Scientist: An aspartate on one of the target's loops meets both an arginine and a tryptophan of our starting nanobody. The target is a lipocalin-like domain-containing protein from Flavobacteriales, possibly just one domain of it.

The target sequence is MLRNTTWKTPITLAAVALLAMGCNKYDDGPGISLIPRTERVANTWVIDKATANGQDISSAYDQYVLTLTSGGSATLEADYTLFGVVISNSTSGTWSFANDQEELVLDFSDDQADGTYQILRLTSTELWLRKVGEDLELRLNEQ

The starting nanobody, numbered sequentially along its chain, is EVQLVESGGGVVQPGGSLRLSCVASRIISSLLIMAWYRQTPGNQRDWLATIYPGDITTYADSVKGRFTVSRDNAKNTVYLQMNSLRPEDTALYYCRDLTGRYWGQGTLVTVSS

The predicted pose of the binder on its target:
Amino acid sequence: MLRNTTWKTPITLAAVALLAMGCNKYDDGPGISLIPRTERVANTWVIDKATANGQDISSAYDQYVLTLTSGGSATLEADYTLFGVVISNSTSGTWSFANDQEELVLDFSDDQADGTYQILRLTSTELWLRKVGEDLELRLNEQ
Amino acid sequence: EVQLVESGGGVVQPGGSLRLSCVASRIISSLLIMAWYRQTPGNQRDWLATIYPGDITTYADSVKGRFTVSRDNAKNTVYLQMNSLRPEDTALYYCRDLTGRYWGQGTLVTVSS
């Protein structure tokens, strides 16, 4: 609960602090955003690129549609293709922030997508994630 | 019945090796992404390794350099080669398919000191 109170303040000072804390292997993302992080996360996201161990695995995420609401609900529609057979997975769950809004937690009740993701980039149109404890990176764009 | 069957567990001395196998039934046709987990009593399952299309692999830090995941698509089988085993590797080992909906009964690995 206390972690969510920082979402409702004007972001100007917090965004500057996030930029200072955002040293990572990628650019820190866009400059200061006036849109609260919750409103930027609340979106429908599709895969632009996925990598594992630094190698492109985007084909394993062919139809990956992640919908996050400001109220903390999540849905995931993912189609996986093996030898021309489409295997569809549709599930619902929740999302929340962790670690001072630097991490996104997804919970779809024992789905492959469940876990904590470090937020590498968050704009109104881009959401880049690295799964904590795994060498998996997902670059998502607004649908 | 269980759609994933793990095998190859057993008792081994510290520093030893084992190879685990995971055979998926043909009813479960999705072998695109497969992963290995382990569990000790009273704890949640810990992720160990994942194999993606093109045999791209990822590993948890605790097993990197000691464990190797591979697959044989002709046999519908995923393997976990475990080397340099330690007492803390004692656990029930599970494989998991792409959807994450199926777990086998697991195969027990005991590393006795």

How do they fit together?

Colleague: All the structures and outcomes here are model predictions, with nothing measured. That aspartate is Asp110, which forms a salt bridge with the binder's Arg96 and a hydrogen bond with its Trp103. The binder's CDR2 loop covers target Ala52, Ile57 and Ala60, while its Leu32 and Leu98 rest on target Tyr80.

Scientist: With Ile28Thr in CDR1, does the binder become less sticky?

Colleague: No, it is predicted to be about equally sticky. Ile28 has no steady contact, and the smaller, polar threonine only grazes target Leu82, so little seems to be at stake. The start remains the running best.

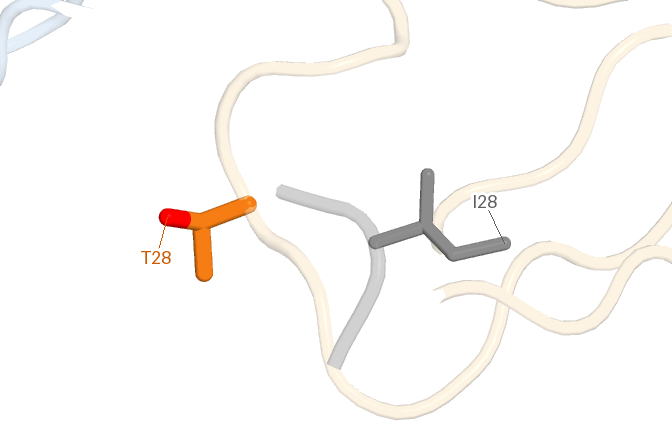
Ile28Thr has no target residue close enough to draw; in these close-ups the old side chain is gray, the new one orange and target residues blue. Each close-up shows one of several predicted models, with close polar atoms joined by dashes; the text goes by what most predictions agree on, which may be fewer bonds.

Scientist: Can I order Leu98Glu, in CDR3, without worrying about losing binding?

Colleague: Yes, binding is predicted to improve, and this becomes the running best. Leucine packs against target Tyr80, whereas glutamate just brushes target Tyr64, and the binder's Arg96 loses its salt bridge. Those contacts don't explain the gain.

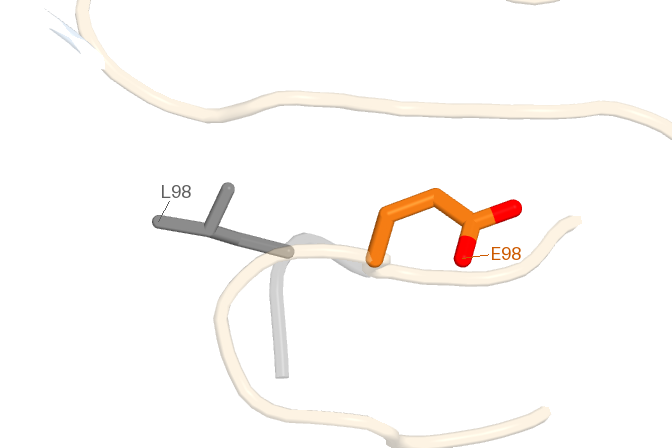
Leu98Glu is shown with the old binder laid onto the new pose and no target residue near enough to draw.

Scientist: Does Gly100Lys weaken the interaction?

Colleague: Yes, the model has it weakening, so Gly100 stays. This CDR3 glycine lightly touches target Asn89, while lysine lies against target Ile87. The loop may need glycine's flexibility, or the charge may sit poorly beside a hydrophobic residue.

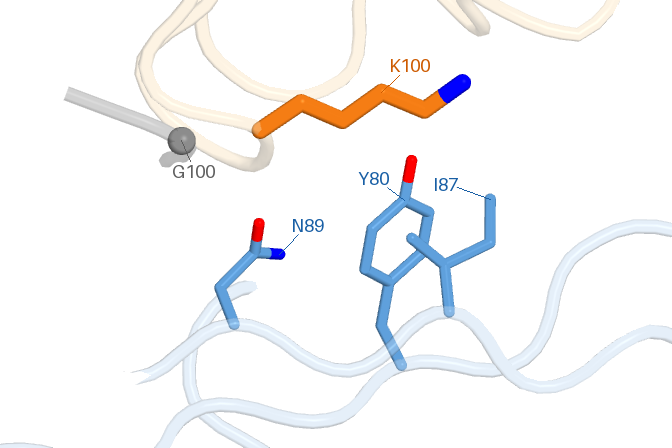
Gly100Lys is shown with target Tyr80, Ile87 and Asn89.

Scientist: Is the binder less sticky with Ile27Lys + Ile28Thr + Arg96Lys?

Colleague: No, it is predicted to be stickier, and all three changes enter the running best. In CDR3, Arg96 has been resting on target Ala113, and Lys96 restores the salt bridge to Asp110. In CDR1, Lys27 gives up isoleucine's packing on target Phe83, and both it and Thr28 only skim the surface. The binder's Ser30 also settles on target Tyr80, and its Tyr52 gains a hydrogen bond to target Gln112. The charge pair is a plausible cause, but this trial cannot apportion credit.

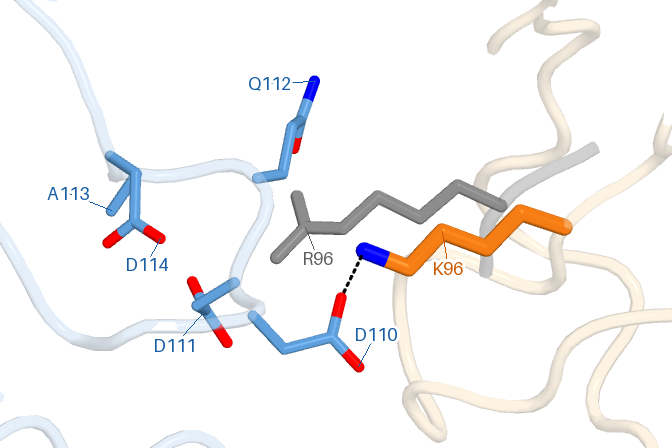
Arg96Lys is shown with the target stretch from Asp110 to Asp114.

Scientist: Can I safely order Thr58Ile + Arg101Ile?

Colleague: No, predicted binding drops sharply, and no reliable pose emerges. In the running best, CDR2's Thr58 packs on target Ala52. CDR3's Arg101 hydrogen-bonds to target Asn89 and the Ser90 backbone, lies against Thr91 and forms a salt bridge with Asp111. Isoleucine cannot supply those polar bonds, which makes position 101 the likelier culprit.

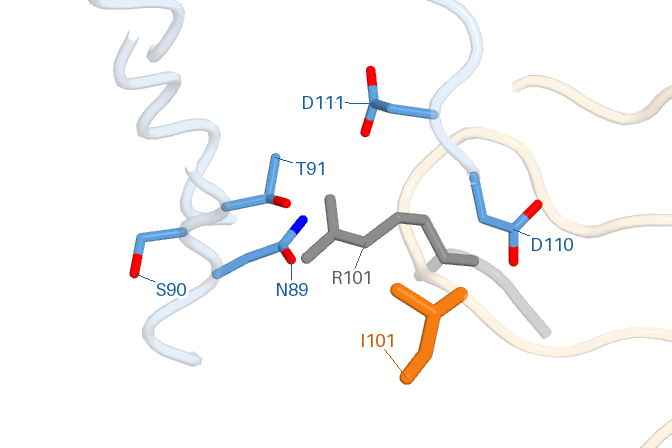
Arg101Ile is laid onto the earlier pose beside target Asn89, Ser90, Thr91, Asp110 and Asp111.

Scientist: Does Ile56Trp + Arg101Lys weaken the interaction?

Colleague: Yes, greatly in the prediction, which cannot place the binder with confidence. CDR2's Ile56 fits against target Ala52, Gln55 and Ile57, where tryptophan may be too bulky. Lysine keeps the charge at 101 but lacks arginine's broad guanidinium group, which can bond to several partners at once. Either change could be responsible.

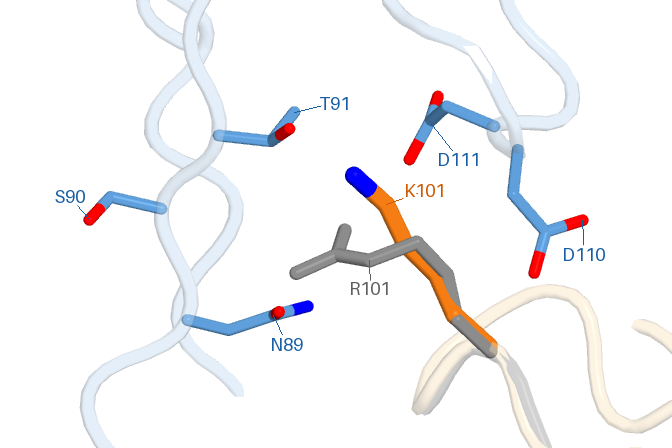
Arg101Lys is laid onto the earlier pose near target Asn89, Ser90 and Asp111.

Scientist: Does Arg26Tyr + Ser30Leu, both in CDR1, make the binder less sticky?

Colleague: Yes, far less sticky by prediction. Tyr26 packs on target Leu82, which arginine only grazes, but Leu30 loses serine's contact with target Tyr80. The binder's Lys96 salt bridge and Thr58 packing go too, despite a new backbone hydrogen bond from its Thr57 to target Asn53. Such distant effects suggest that the whole binder shifts.

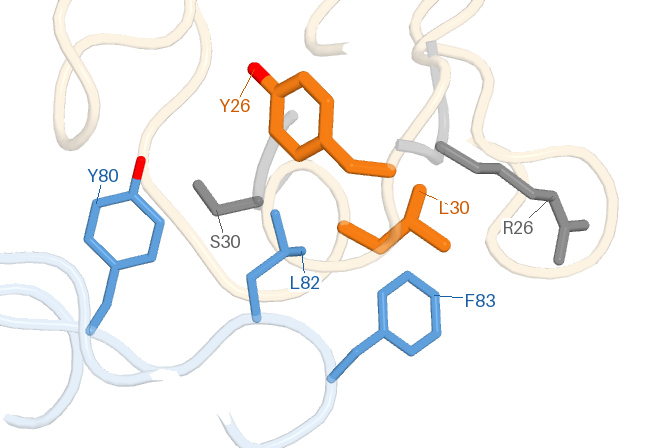
Arg26Tyr + Ser30Leu is shown with target Tyr80, Leu82 and Phe83.

Scientist: Could I order Tyr52Trp without losing binding?

Colleague: No, binding is expected to drop. This CDR2 tyrosine packs on target Ala52, Ile57 and Tyr61 and hydrogen-bonds to Gln112. Tryptophan keeps the packing and reaches target Leu136, but loses that bond. In CDR1, Leu31 gains contact with target Leu82 while Ser30 leaves Tyr80. Extra hydrophobic surface apparently doesn't make up for a well-placed hydroxyl.

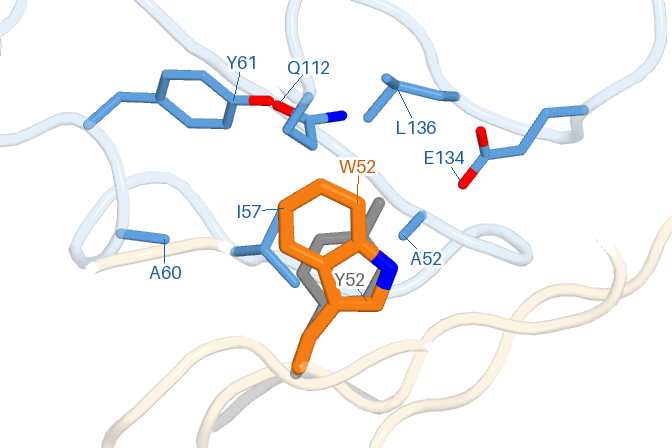
Tyr52Trp is shown among target Ala52, Ile57, Tyr61, Gln112 and Leu136.

Scientist: Does Thr57Tyr + Arg101Gly weaken the interaction?

Colleague: Yes, the computed interaction is much weaker, with no dependable pose. The binder's Thr57 has only a glancing contact with target Asn53, whereas glycine at 101 removes the side chain linking target Asn89 and Asp111. That loss probably matters more, though the two aren't separated.

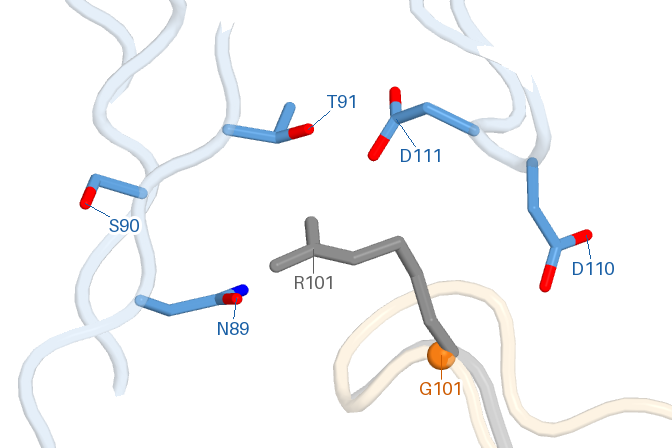
Arg101Gly is laid onto the earlier pose beside target Asn89, Thr91 and Asp111.

Scientist: Is the binder less sticky with Tyr52Arg + Thr57Val + Lys96Gln?

Colleague: Yes, much less in the model, and its position becomes uncertain. Arg52 would bring a charge to the largely hydrophobic patch around target Ile57, and neutral Gln96 cannot form the salt bridge to Asp110. Val57 replaces a residue that makes little contact. The blame can't be assigned to one change.

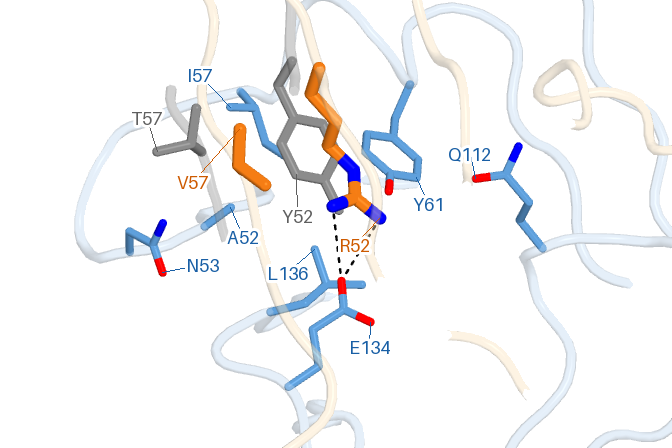
Tyr52Arg + Thr57Val is shown with target Ala52, Asn53, Ile57, Tyr61 and Gln112.

Scientist: Is Arg26Tyr + Tyr52Leu safe to order?

Colleague: No, predicted binding falls steeply, without a convincing pose. The binder's Arg26 is peripheral, but Leu52 lacks both the ring that meets target Tyr61 and the hydroxyl that can bond to Gln112. That fits a need for tyrosine there, although Tyr26 is not cleared.

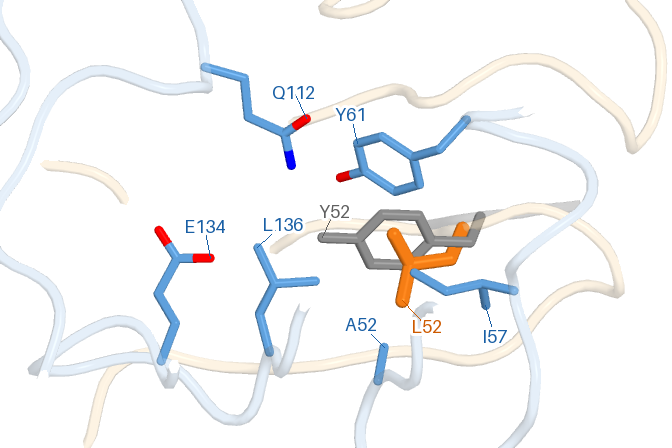
Tyr52Leu is laid onto the earlier pose among target Ala52, Ile57, Tyr61 and Gln112.

Scientist: Does Lys27Ile + Ile56Arg weaken the interaction?

Colleague: Yes, severely in the prediction, and no pose is trustworthy. The binder's Lys27 only brushes target Leu82 and Phe83, and earlier designs dock with isoleucine there. Suspicion therefore falls on Arg56, a long, charged side chain where a compact one packs against target Ala52 and Ile57.

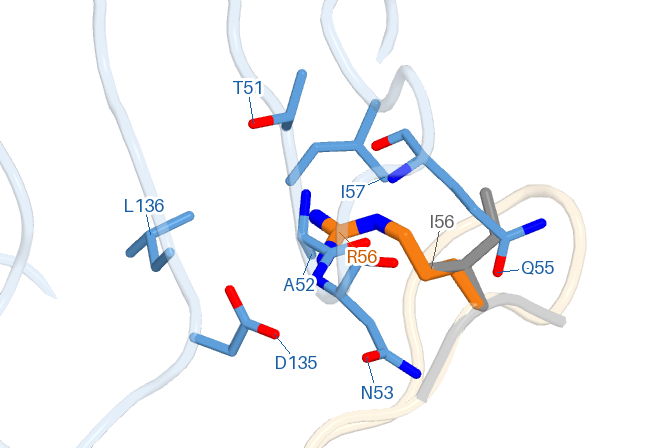
Ile56Arg is laid onto the earlier pose near target Ala52, Gln55, Ile57 and Asp135.

Scientist: Does Arg26Trp make the binder less sticky?

Colleague: No, predicted stickiness is about the same, and the running best is unchanged. Arginine skims target Leu82 and Phe83, tryptophan holds no lasting contact, and the binder's Arg101 adds some packing on Asp110. Position 26 seems tolerant, which points toward the changes accompanying Arg26Tyr as the trouble in those earlier pairs.

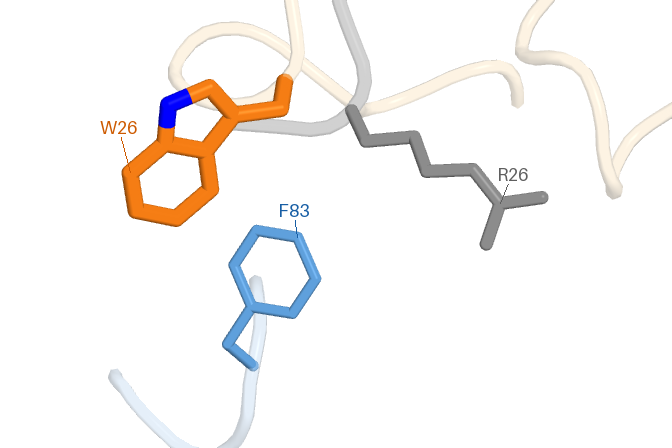
Arg26Trp is shown with target Phe83.

Scientist: Can I order Ser30Met without worry?

Colleague: No, expect a large drop in binding. The binder's Ser30 sits against target Tyr80, and methionine, like leucine before it, keeps no stable contact. The inference is that this spot suits a small side chain better than a larger hydrophobic one.

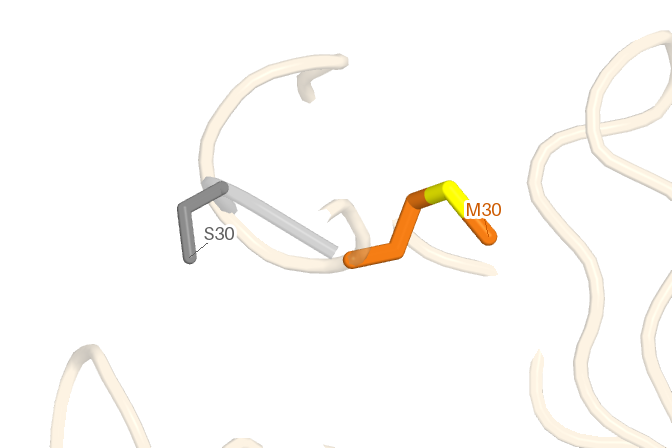
Ser30Met is shown with the old binder laid onto the new pose and no target residue within drawing range.

Scientist: Does Arg101Asn weaken the interaction?

Colleague: Yes, the modelled interaction is far weaker. Asparagine only grazes target Asn89 and Thr91, losing arginine's hydrogen bonds and its salt bridge to Asp111. The binder's Lys96 and Trp103 also lose their bonds to Asp110, and Ser30 leaves target Tyr80. New contacts from its Leu32 and Thr57 don't compensate. This single change isolates Arg101, whose reach and charge appear to hold the neighboring contacts in place.

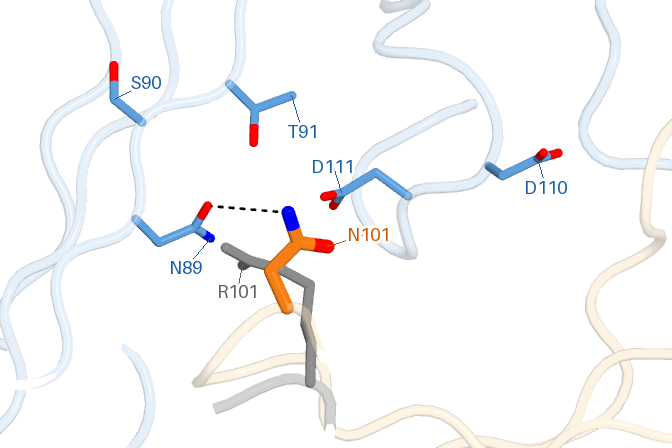
Arg101Asn is shown with target Asn89, Ser90, Thr91, Asp110 and Asp111.

Scientist: Is the binder less sticky with Glu98Lys?

Colleague: Yes, it is predicted to be far less sticky, with no clear docking position. In the running best, Glu98 packs against target Gln112. Since glutamate outperforms both leucine and lysine, negative charge may help here, perhaps by balancing the binder's Lys96 or complementing target Lys131. No salt bridge confirms that.

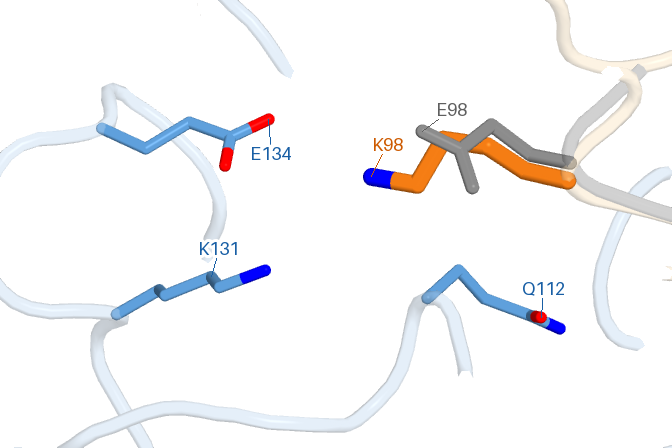
Glu98Lys is shown with target Gln112, Lys131 and Glu134.

Scientist: Can I order Thr57Ile + Arg101Gln + Tyr102Phe without losing binding?

Colleague: No, computed binding drops a long way. The binder's Ile57 still just brushes target Asn53, but Gln101 abandons arginine's partners for target Phe108 and Asp114. Phe102 drifts from target Tyr80 toward Asn89 and Thr91. The binder also loses its Lys96 salt bridge, Tyr52 hydrogen bond and Ser30 packing. This resembles Arg101Asn, though the other changes may contribute.

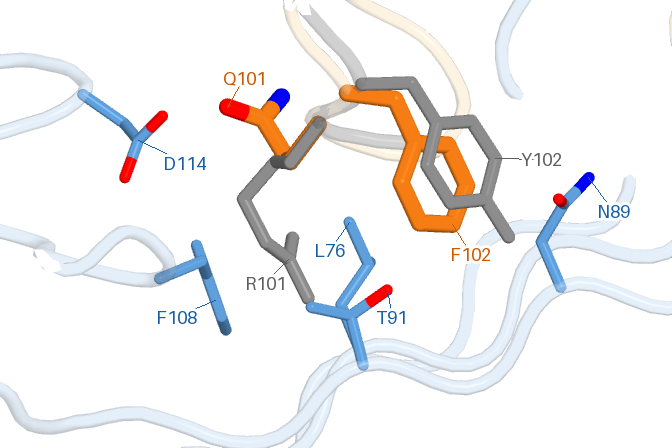
Arg101Gln + Tyr102Phe is shown with target Asn89, Thr91, Phe108 and Asp114, the old binder laid onto the new pose.

Scientist: Does Ile56Val + Tyr102Met weaken the interaction?

Colleague: No, the interaction is predicted to tighten, making this the running best. Valine keeps isoleucine's packing on target Ala52, Gln55 and Ile57 with one carbon fewer. Methionine in CDR3, like the tyrosine it replaces, only skims target Tyr80. These near-identical contacts explain neither the gain nor which change supplies it.

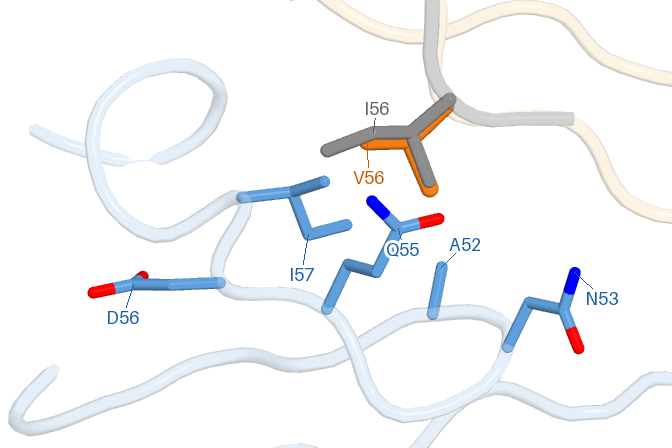
Ile56Val is shown with target Ala52, Asn53, Gln55, Asp56 and Ile57.

Scientist: Which design is best overall?

Colleague: That one, carrying Ile27Lys + Ile28Thr + Ile56Val + Arg96Lys + Leu98Glu + Tyr102Met. It is predicted to bind far better than the start, with a confidently modelled interface.

Its sequence is EVQLVESGGGVVQPGGSLRLSCVASRKTSSLLIMAWYRQTPGNQRDWLATIYPGDVTTYADSVKGRFTVSRDNAKNTVYLQMNSLRPEDTALYYCKDETGRMWGQGTLVTVSS

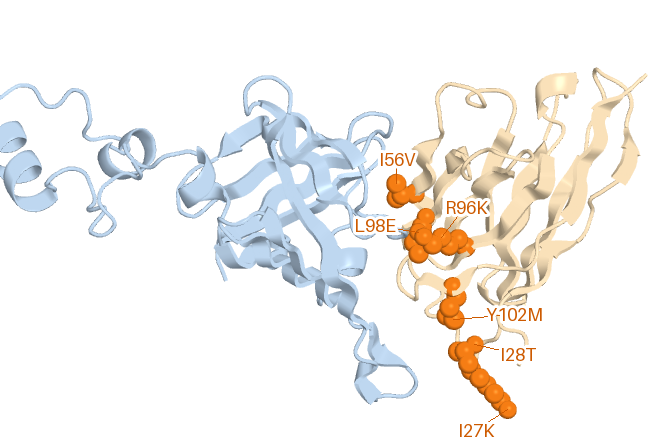
The final complex shows the target in pale blue, the binder in pale orange and the side chains that differ from the start as orange spheres.

Scientist: So what does this target want from a binder?

Colleague: The predictions favor positive charges facing its two neighboring aspartates. The binder's Arg101 pairs with Asp111 while bonding to target Asn89 and Ser90, and its Lys96 pairs with Asp110, supported by Trp103. Nearby, they favor glutamate at binder position 98 and glycine at 100.

On the patch around target Ala52, Ile57 and Tyr61, they favor the binder's Tyr52, combining ring packing with hydrogen bonds to target Gln112 and Glu134. Beside it belong a compact, branched residue at 56 and Thr58, which also bonds to Glu134. Against target Tyr80, they favor a small serine at binder position 30.

They disfavor replacing Arg101 or Tyr52, putting lysine at 98 or 100, and adding large hydrophobic side chains at 30. Bulk or charge at 56 also looks risky, though that evidence comes only from combined changes. Binder positions 26 and 28 appear to offer more freedom.